This site on a MafI family immunity protein from Suttonella indologenes posed a problem of mixed chemistry. Its largely helical surface set carboxylates, which are costly to bury without a partner, among aliphatic and aromatic side chains that suit nonpolar cover.

Target: MMIARIVRNLKIKNKLLFIFDKYKEQFSKTDLPYFINDEIELVEYGEYAIALENFCSNLYEFNVKIFQEDLEIIKECATLMKLKEETWNFIETI

Starting antibody Fv: VH: EVQLLESGGGLVQPGGSLRLSCAASGFTFRTFRMSWVRQAPGKGLEWVSAISPRGTSTYYADSVKGRFTISRDNSKNTLYLQMNSLRAEDTAVYYCVKQQRYYPHLGRQDPESWGRGTTVTVSS VL: QSVLTQPPSVSEAPGQRVTIACSGSSSNIAKSKISWYQQLPGKAPTLLIYYNNKRQSGVSDRFSGSKSGTSASLAISGLQSEDEADYYCAAWDRSLQGEVFGGGTKVTVL

Structure prediction before any mutation:
């Protein structure tokens, strides 16, 4: 049980860092220049749910579209963390 | 209920130092960006400094760079401002500020909150 | 000499509408989201408007914000005595790499 939770959390961490790093340049052009860095920091320190929720909120606010494969990663992480579908169900893909 | 309680203000001579503290409660402190804003007597608001949720990034107004250091201890839910080389123009009420968190797709906000402030007076 | 410029005061009769202008530049208002703060006498400031025109939770719909170019505006409709306060605009400034405030506007209800 404990080992399985550690593996699950590491999987979530690595997936979120991958997504956030992939899109950080797009957010550096927004009106809120340090939001993405705060989300990356939150992931690095184990605050995955808050970080993902914030990241998705910024996708909404700035009308950022992502690749379908990245949306699937977001859905997987949200499911593993038992987040509501409203966390990601508005996200538009390229 | 969010509470932000500043302390550590006082009277100090130019060139002196003070350390401000802000005790936070009622929210998950470690996940919020925090900042300091000051207000000189009879004057408007001036942003001083901000710090990321875990403290790996810090930001300063030009007027305080090199003299002030923002920090946080997430185990104590406390924000700090170390003020060195104080000048008369640093005289102000200093406010601790919890930044908002915003959920536009849900129409929800975790509101921004301000403490009551602590007074720093720099006088010869 | 605040980076953002506001009128020092405005006055109107109860029930009327006031607007408060906030003038900035291409390094702040034109390229960042605007916030508005209310500071009641003797109190800490509170956020009224964020992201140009969104009201913080619990803020009356009598308050509204707008932005155009390098300028922003706060409007208070149905002016009431409890609206007497100082009001500040704020925005991120990319050149200074920091938050900037207007000088504040005192609203008086006649």
């Amino acid at each position: 049980m404990m080992i399985a939770r550690i593996v699950r959390n590491l999987k979530i961490k690595n997936k979120l860092l991958f997504i956030f790093d992939k899109y950080k340049e797009q957010f550096s052009k927004t009106d809120l220049p340090y939001f993405i860095n705060d989300e990356i920091e939150l992931v690095e320190y184990g605050e995955y749910a808050i970080a993902l929720e914030n990241f998705c909120s910024n996708l909404y606010e700035f009308n950022v579209k992502i690749f379908q494969e990245d949306l699937e990663i977001i859905k997987e992480c949200a499911t593993l963390m038992k987040l509501k579908e409203e966390t990601w169900n508005f996200i538009e893909t390229i | 209920e969010v509470q932000l309680l500043e302390s550590g203000g006082g009277l100090v001579q130019p060139g002196g130092s003070l350390r401000l503290s802000c005790a936070a409660s009622g929210f998950t402190f470690r996940t919020f960006r925090m900042s300091w804003v000051r207000q000189a007597p009879g004057k408007g608001l001036e942003w001083v400094s901000a710090i990321s949720p875990r403290g790996t990034s810090t930001y300063y107004a030009d007027s305080v760079k090199g003299r002030f250091t923002i920090s946080r201890d997430n185990s104590k839910n406390t924000l700090y401002l170390q003020m060195n080389s104080l000048r008369a123009e640093d005289t102000a009420v200093y406010y601790c500020v919890k930044q908002q968190r915003y959920y536009p797709h849900l129409g929800r906000q975790d509101p921004e909150s301000w403490g009551r402030g602590t007074t720093v007076t720099v006088s010869s | 000499q605040s980076v953002l410029t506001q009128p020092p005061s405005v006055s109107e009769a109860p029930g009327q509408r006031v607007t408060i202008a906030c003038s900035g530049s291409s390094s702040n208002i034109a390229k960042s989201k605007i916030s508005w703060y209310q500071q009641l006498p003797g109190k800490a400031p509170t956020l009224l408007i964020y992201y140009n025109n969104k009201r913080q939770s619990g803020v009356s719909d009598r308050f509204s914000g707008s932005k155009s170019g390098t300028s922003a505006s706060l409007a208070i409709s149905g002016l009431q005595s409890e609206d007497e306060a100082d009001y500040y605009c704020a925005a991120w400034d990319r050149s200074l790499q920091g938050e900037v405030f207007g000088g504040g506007t005192k609203v008086t209800v006649l």

Numbering is sequential along each chain, and residues not marked heavy-chain or light-chain are the target's. All structures were computed, and each effect rests on a model's rating of the interface rather than a measurement.

## Step 1: positions 101 and 32

Heavy-chain R101Q with light-chain S32G gave a poorer predicted binder than the start. Heavy-chain Arg101 had rested against Ile50, whereas the shorter glutamine only grazed Ile50 and Asn54. The glycine brushed Asp31, and heavy-chain His105 lost Tyr60. Thinner nonpolar cover may explain the decline, and the start remained the working design.

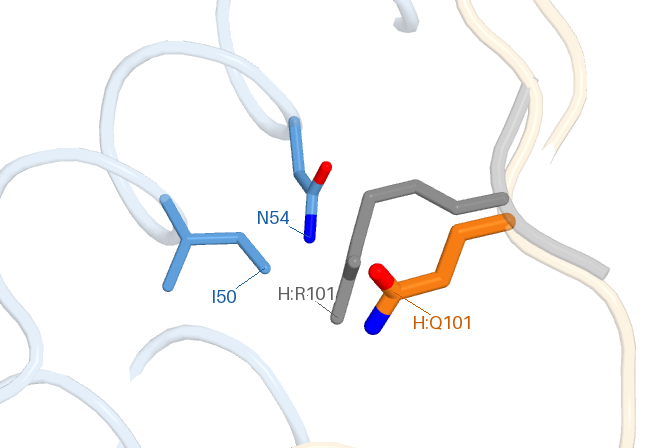
Heavy-chain R101Q near Ile50 and Asn54, with the old side chain gray, the new one orange and target residues blue. Throughout, dashed lines are the polar contacts of just the one model drawn; the text goes by what most predictions agree on, which may be fewer bonds.

## Step 2: positions 102 and 94

Heavy-chain Y102L and light-chain R94F were predicted to destabilize the complex greatly. Light-chain Arg94 gave up a salt bridge to Asp31 for ring packing on Thr30 and Asp31, while heavy-chain 102 still only skimmed Ser57. Heavy-chain Thr56 also lost its backbone hydrogen bond to Glu41. Neither substitution could be singled out.

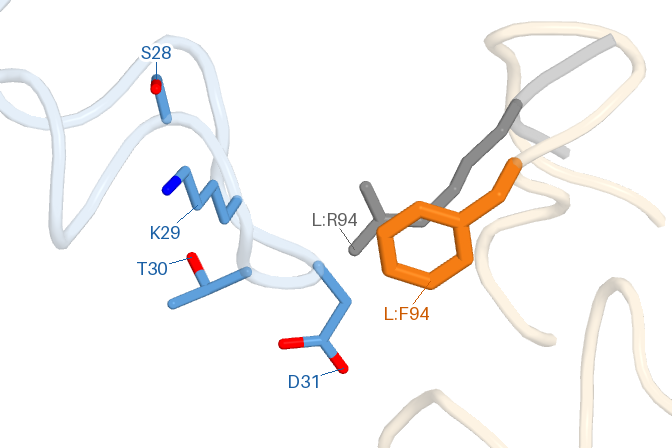
Light-chain R94F beside target residues Ser28 to Asp31.

## Step 3: positions 31 and 106

With heavy-chain T31D and L106M, predicted binding was sharply reduced. The threonine had lain against Glu47 and Ile50, and the aspartate kept Ile50 but brought a negative charge close to Glu47. Methionine preserved the leucine's contact with Glu86, so repulsion seemed the likelier cause.

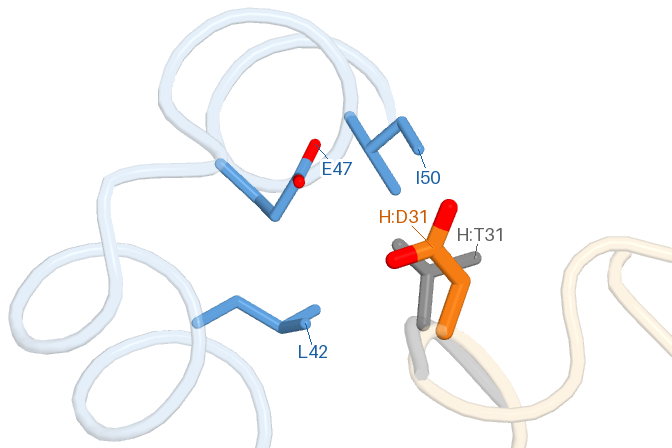
Heavy-chain T31D near Leu42, Glu47 and Ile50.

## Step 4: positions 105 and 92

Heavy-chain H105F plus light-chain W92L made a better predicted binder, which became the working design. Phenylalanine dropped the histidine's contact with Ser57 but kept Tyr60 and Phe90, plausibly suiting these aromatics better than a polar ring. Leucine retained the tryptophan's contact with Tyr34 and exchanged Pro33 for Asp31 and Leu32. Heavy-chain Tyr102 gained a backbone hydrogen bond to Ser57, although light-chain Lys33 lost its salt bridge to Glu61. The credit belonged to the pair.

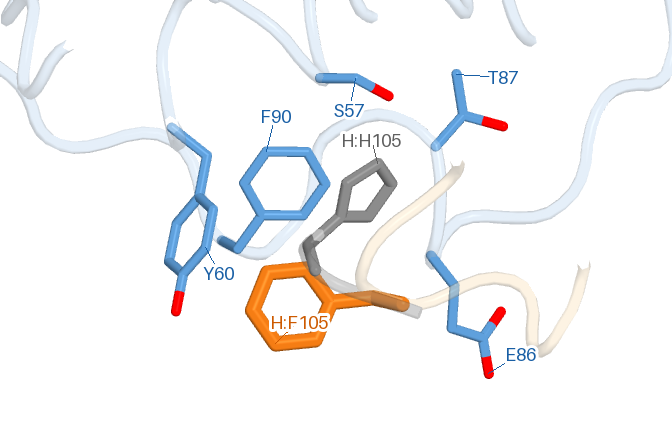
Heavy-chain H105F among Ser57, Tyr60 and Phe90.

## Step 5: positions 103 and 31

The variant with heavy-chain Y103V and light-chain K31R was far inferior by the score. Valine still met Glu53, as tyrosine had, and arginine lay more closely against Asp31 than lysine. Light-chain Lys33 slipped off Phe62. These modest changes did not explain so large a drop.

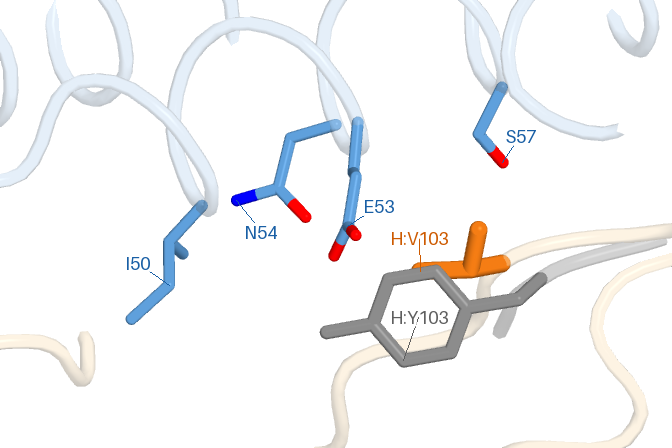
Heavy-chain Y103V near Ile50, Glu53 and Asn54.

## Step 6: positions 33 and 59

After heavy-chain R33I and Y59F, the Fv was predicted to bind much worse and could not be placed reliably. Heavy-chain Arg33 had lain against Tyr34 and formed a salt bridge with Asp38, while heavy-chain Tyr59 had hardly reached Tyr34. Isoleucine cannot pair with a carboxylate, making it the stronger suspect.

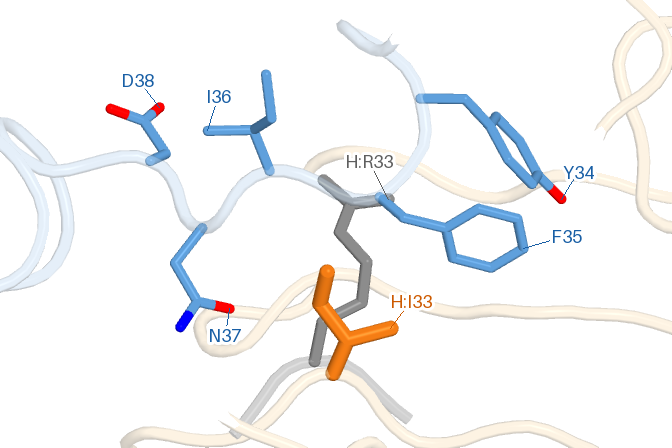
Heavy-chain R33I near Tyr34 and Asp38.

## Step 7: positions 104, 105 and 92

Heavy-chain P104V and F105H, together with light-chain L92E, greatly reduced predicted binding. Valine lost the proline's contacts with Ser57 and Tyr60, and histidine resumed its original ones. Glutamate kept Leu32 and Tyr34 but left Asp31. A looser loop, or an acid against nonpolar surface, could have added to any cost of the reversion.

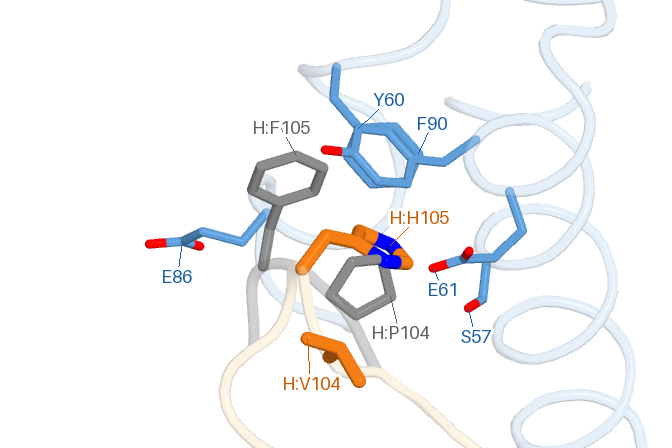
Heavy-chain F105H and P104V near Ser57, Tyr60 and Phe90.

## Step 8: positions 31, 101 and 103

Heavy-chain T31I, R101Y and Y103F were predicted to stabilize the complex, and all three entered the working design. Isoleucine kept the threonine's contacts with Leu42, Glu47 and Ile50, and tyrosine took over the arginine's with Ile50 and Asn54. Phenylalanine reached beyond Glu53 to Ile50 and Asn54.

The three side chains thus converged on Ile50, suggesting that better nonpolar cover drove their joint gain. It came even though heavy-chain Pro104 left Ser57 and Tyr60, and heavy-chain Tyr102 lost its bond to Ser57.

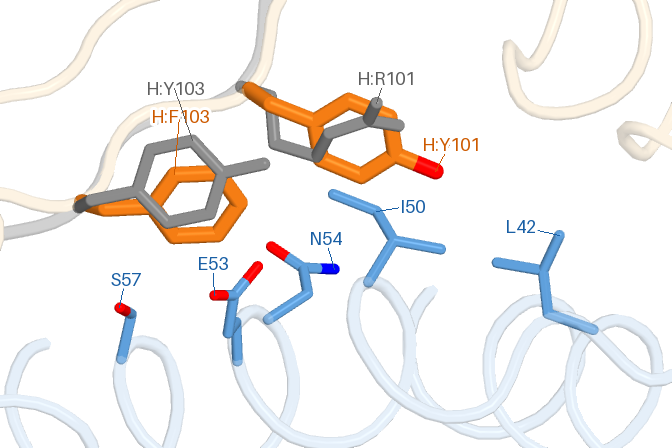
Heavy-chain Y103F and R101Y around Ile50, Glu53 and Asn54.

## Step 9: positions 100 and 31

Heavy-chain Q100G with light-chain K31N yielded a much poorer predicted binder. Heavy-chain 100 had no stable contact before or after, and the asparagine, like the lysine, stayed marginal near Asp31. Elsewhere, heavy-chain Gly55 lost its backbone bond to Glu41 and heavy-chain Leu106 left Lys84. Glycine may have acted indirectly by loosening CDR-H3.

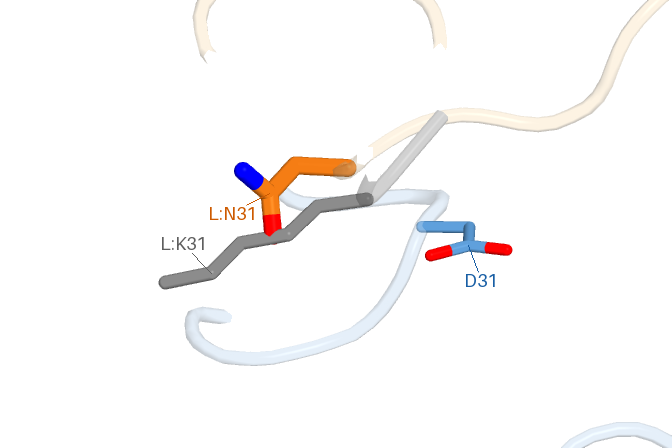
Light-chain K31N near Asp31, with the old binder laid onto the new pose.

## Step 10: positions 33 and 94

Heavy-chain R33E and light-chain R94S proved far inferior by the score, leaving no trustworthy binding mode. Light-chain Arg94 had by now been hydrogen bonding to the backbone of Ser28 and Thr30. Glutamate replaced the positive partner of Asp38 with a likely repulsive charge, a second hint that heavy-chain Arg33 mattered.

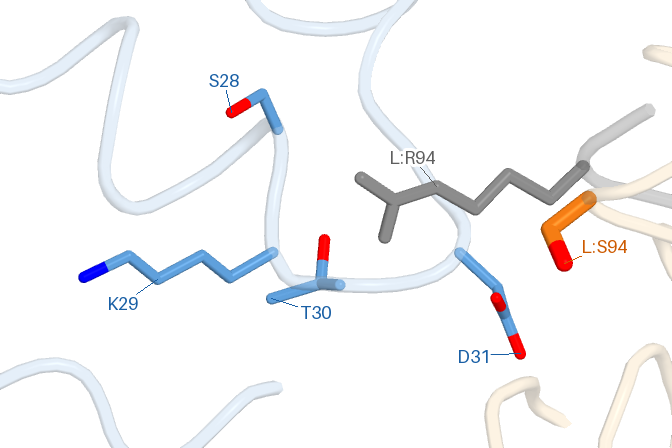
Light-chain R94S near Ser28 and Thr30, with the variant laid onto the earlier pose.

## Step 11: positions 52, 54 and 92

Heavy-chain S52T and R54E with light-chain L92Y were predicted to bind far worse, and the pose became uncertain. Heavy-chain Ser52 and the backbone of heavy-chain Arg54 had both hydrogen bonded to Glu41, with the arginine also lying on Tyr45. An added acid or branch might disturb that arrangement, and tyrosine might have fitted Leu32 and Tyr34 less well than leucine.

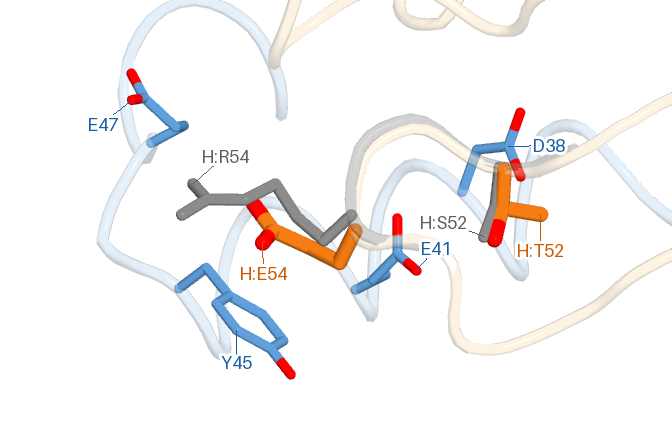
Heavy-chain R54E and S52T near Glu41 and Tyr45, with the variant laid onto the earlier pose.

## Step 12: positions 30, 108 and 94

Heavy-chain R30N and R108Y plus light-chain R94I left predicted binding essentially unchanged and were not kept. The heavy-chain salt bridges to Glu47 and Glu53 disappeared, and the isoleucine leaned on Asp31 in place of the arginine's bonds to the target backbone. Heavy-chain Leu106 gained Thr87. Those salt bridges therefore appeared dispensable, at least in this combination.

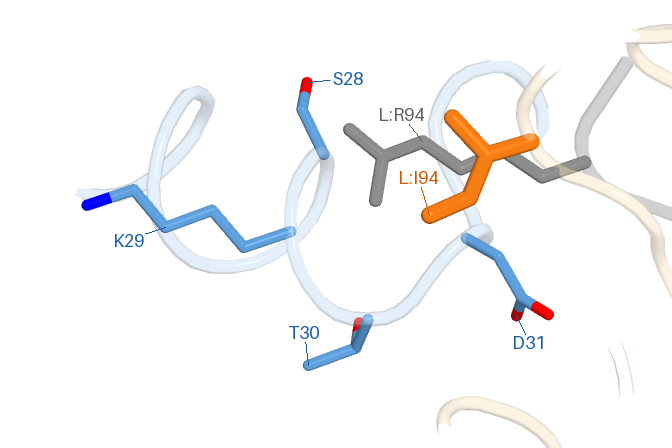
Light-chain R94I beside target residues Ser28 to Asp31.

## Step 13: positions 31 and 94

Light-chain K31N and R94Y were about level by the score, so the working design stood. Both new residues lay against Thr30 and made backbone hydrogen bonds to Asp31, the tyrosine also touching Lys29. Heavy-chain Arg33 added bonds to Tyr34. The extra contacts brought no net gain, but the tolerance of K31N cast more suspicion on heavy-chain Q100G in step 9.

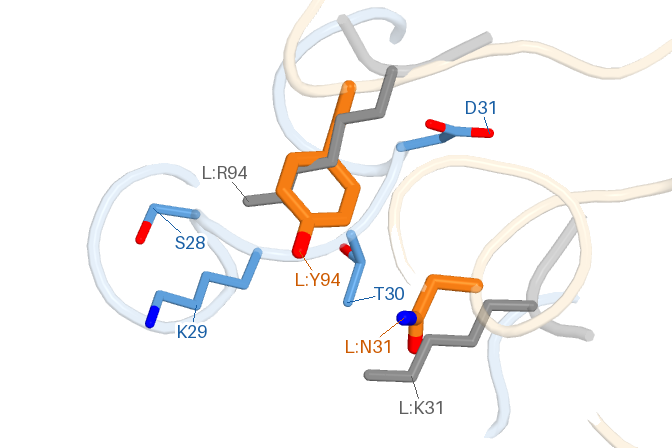
Light-chain R94Y and K31N along target residues Ser28 to Asp31.

## Step 14: positions 99, 105 and 31

Combining heavy-chain Q99E and F105Y with light-chain K31G was predicted to destabilize the complex severely, and no dependable pose emerged. The glutamine had grazed Tyr34 and Phe35, and the lysine Asp31, while the phenylalanine had sat against Tyr60 and Phe90. A new charge or hydroxyl near these aromatics may have been costly, but the cause stayed unresolved.

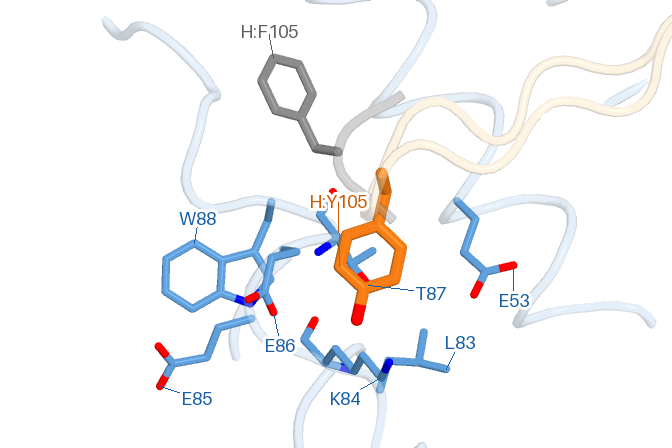
Heavy-chain F105Y near Glu53 and target residues Leu83 to Trp88, with the variant laid onto the earlier pose.

## Step 15: positions 103, 27 and 54

Under heavy-chain F103H with light-chain S27L and K54F, predicted binding was heavily reduced. The pose shifted, and histidine kept Glu53 but traded Ile50 and Asn54 for Ser57, Phe90 and Thr87, whose backbone it hydrogen bonded. Light-chain 27 stayed out of contact, while light-chain Phe54 settled onto Glu61. The new contacts perhaps could not repay the lost cover on Ile50.

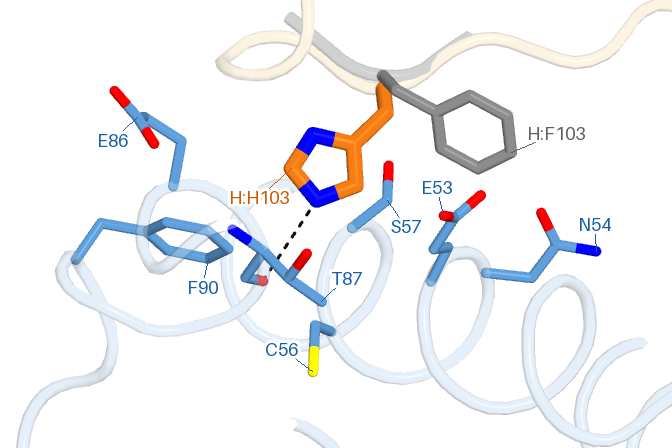
Heavy-chain F103H near Glu53, Ser57, Thr87 and Phe90.

## Step 16: positions 105 and 92

Heavy-chain F105L and light-chain L92G produced a far poorer predicted binder with no credible placement. The substitutions removed the ring that had met Tyr60 and Phe90 and the side chain that had covered Leu32 and Tyr34. Shrinking both nonpolar contacts at once was probably too costly.

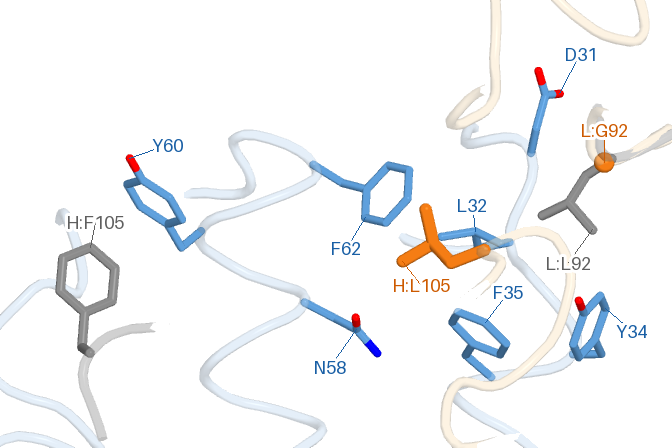
Heavy-chain F105L and light-chain L92G with Leu32, Tyr34 and Tyr60, the variant laid onto the earlier pose.

## The resulting design

The step 8 design was best overall, a far better predicted binder than the start, with a confidently modelled interface. It carried heavy-chain T31I, R101Y, Y103F and H105F, and light-chain W92L.

Final design: VH: EVQLLESGGGLVQPGGSLRLSCAASGFTFRIFRMSWVRQAPGKGLEWVSAISPRGTSTYYADSVKGRFTISRDNSKNTLYLQMNSLRAEDTAVYYCVKQQYYFPFLGRQDPESWGRGTTVTVSS VL: QSVLTQPPSVSEAPGQRVTIACSGSSSNIAKSKISWYQQLPGKAPTLLIYYNNKRQSGVSDRFSGSKSGTSASLAISGLQSEDEADYYCAALDRSLQGEVFGGGTKVTVL

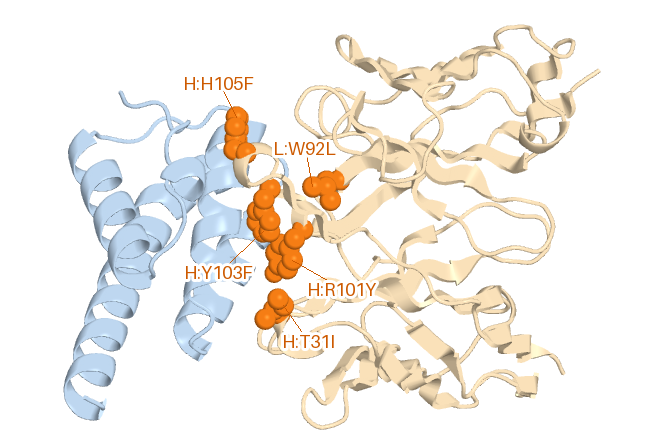
The whole final complex, with the target pale blue, the binder pale orange and side chains that differ from the start as orange spheres.

## What the predictions favored

The predictions favored nonpolar cover at three places: heavy-chain Ile31, Tyr101 and Phe103 around Ile50, heavy-chain Phe105 against Tyr60 and Phe90, and light-chain Leu92 over Leu32 and Tyr34. They also favored keeping heavy-chain Arg33 paired with Asp38, and the hydrogen bonds from heavy-chain Ser52 and residues 54 to 56 to Glu41. Heavy-chain 30 and 108 and light-chain 31 and 94 tolerated some replacements.

The changes to avoid appeared to be new acids near the target's carboxylates, glycine at heavy-chain 100, and smaller or more polar side chains at the nonpolar contacts. Because substitutions were always made in groups, each single-position preference remained an inference.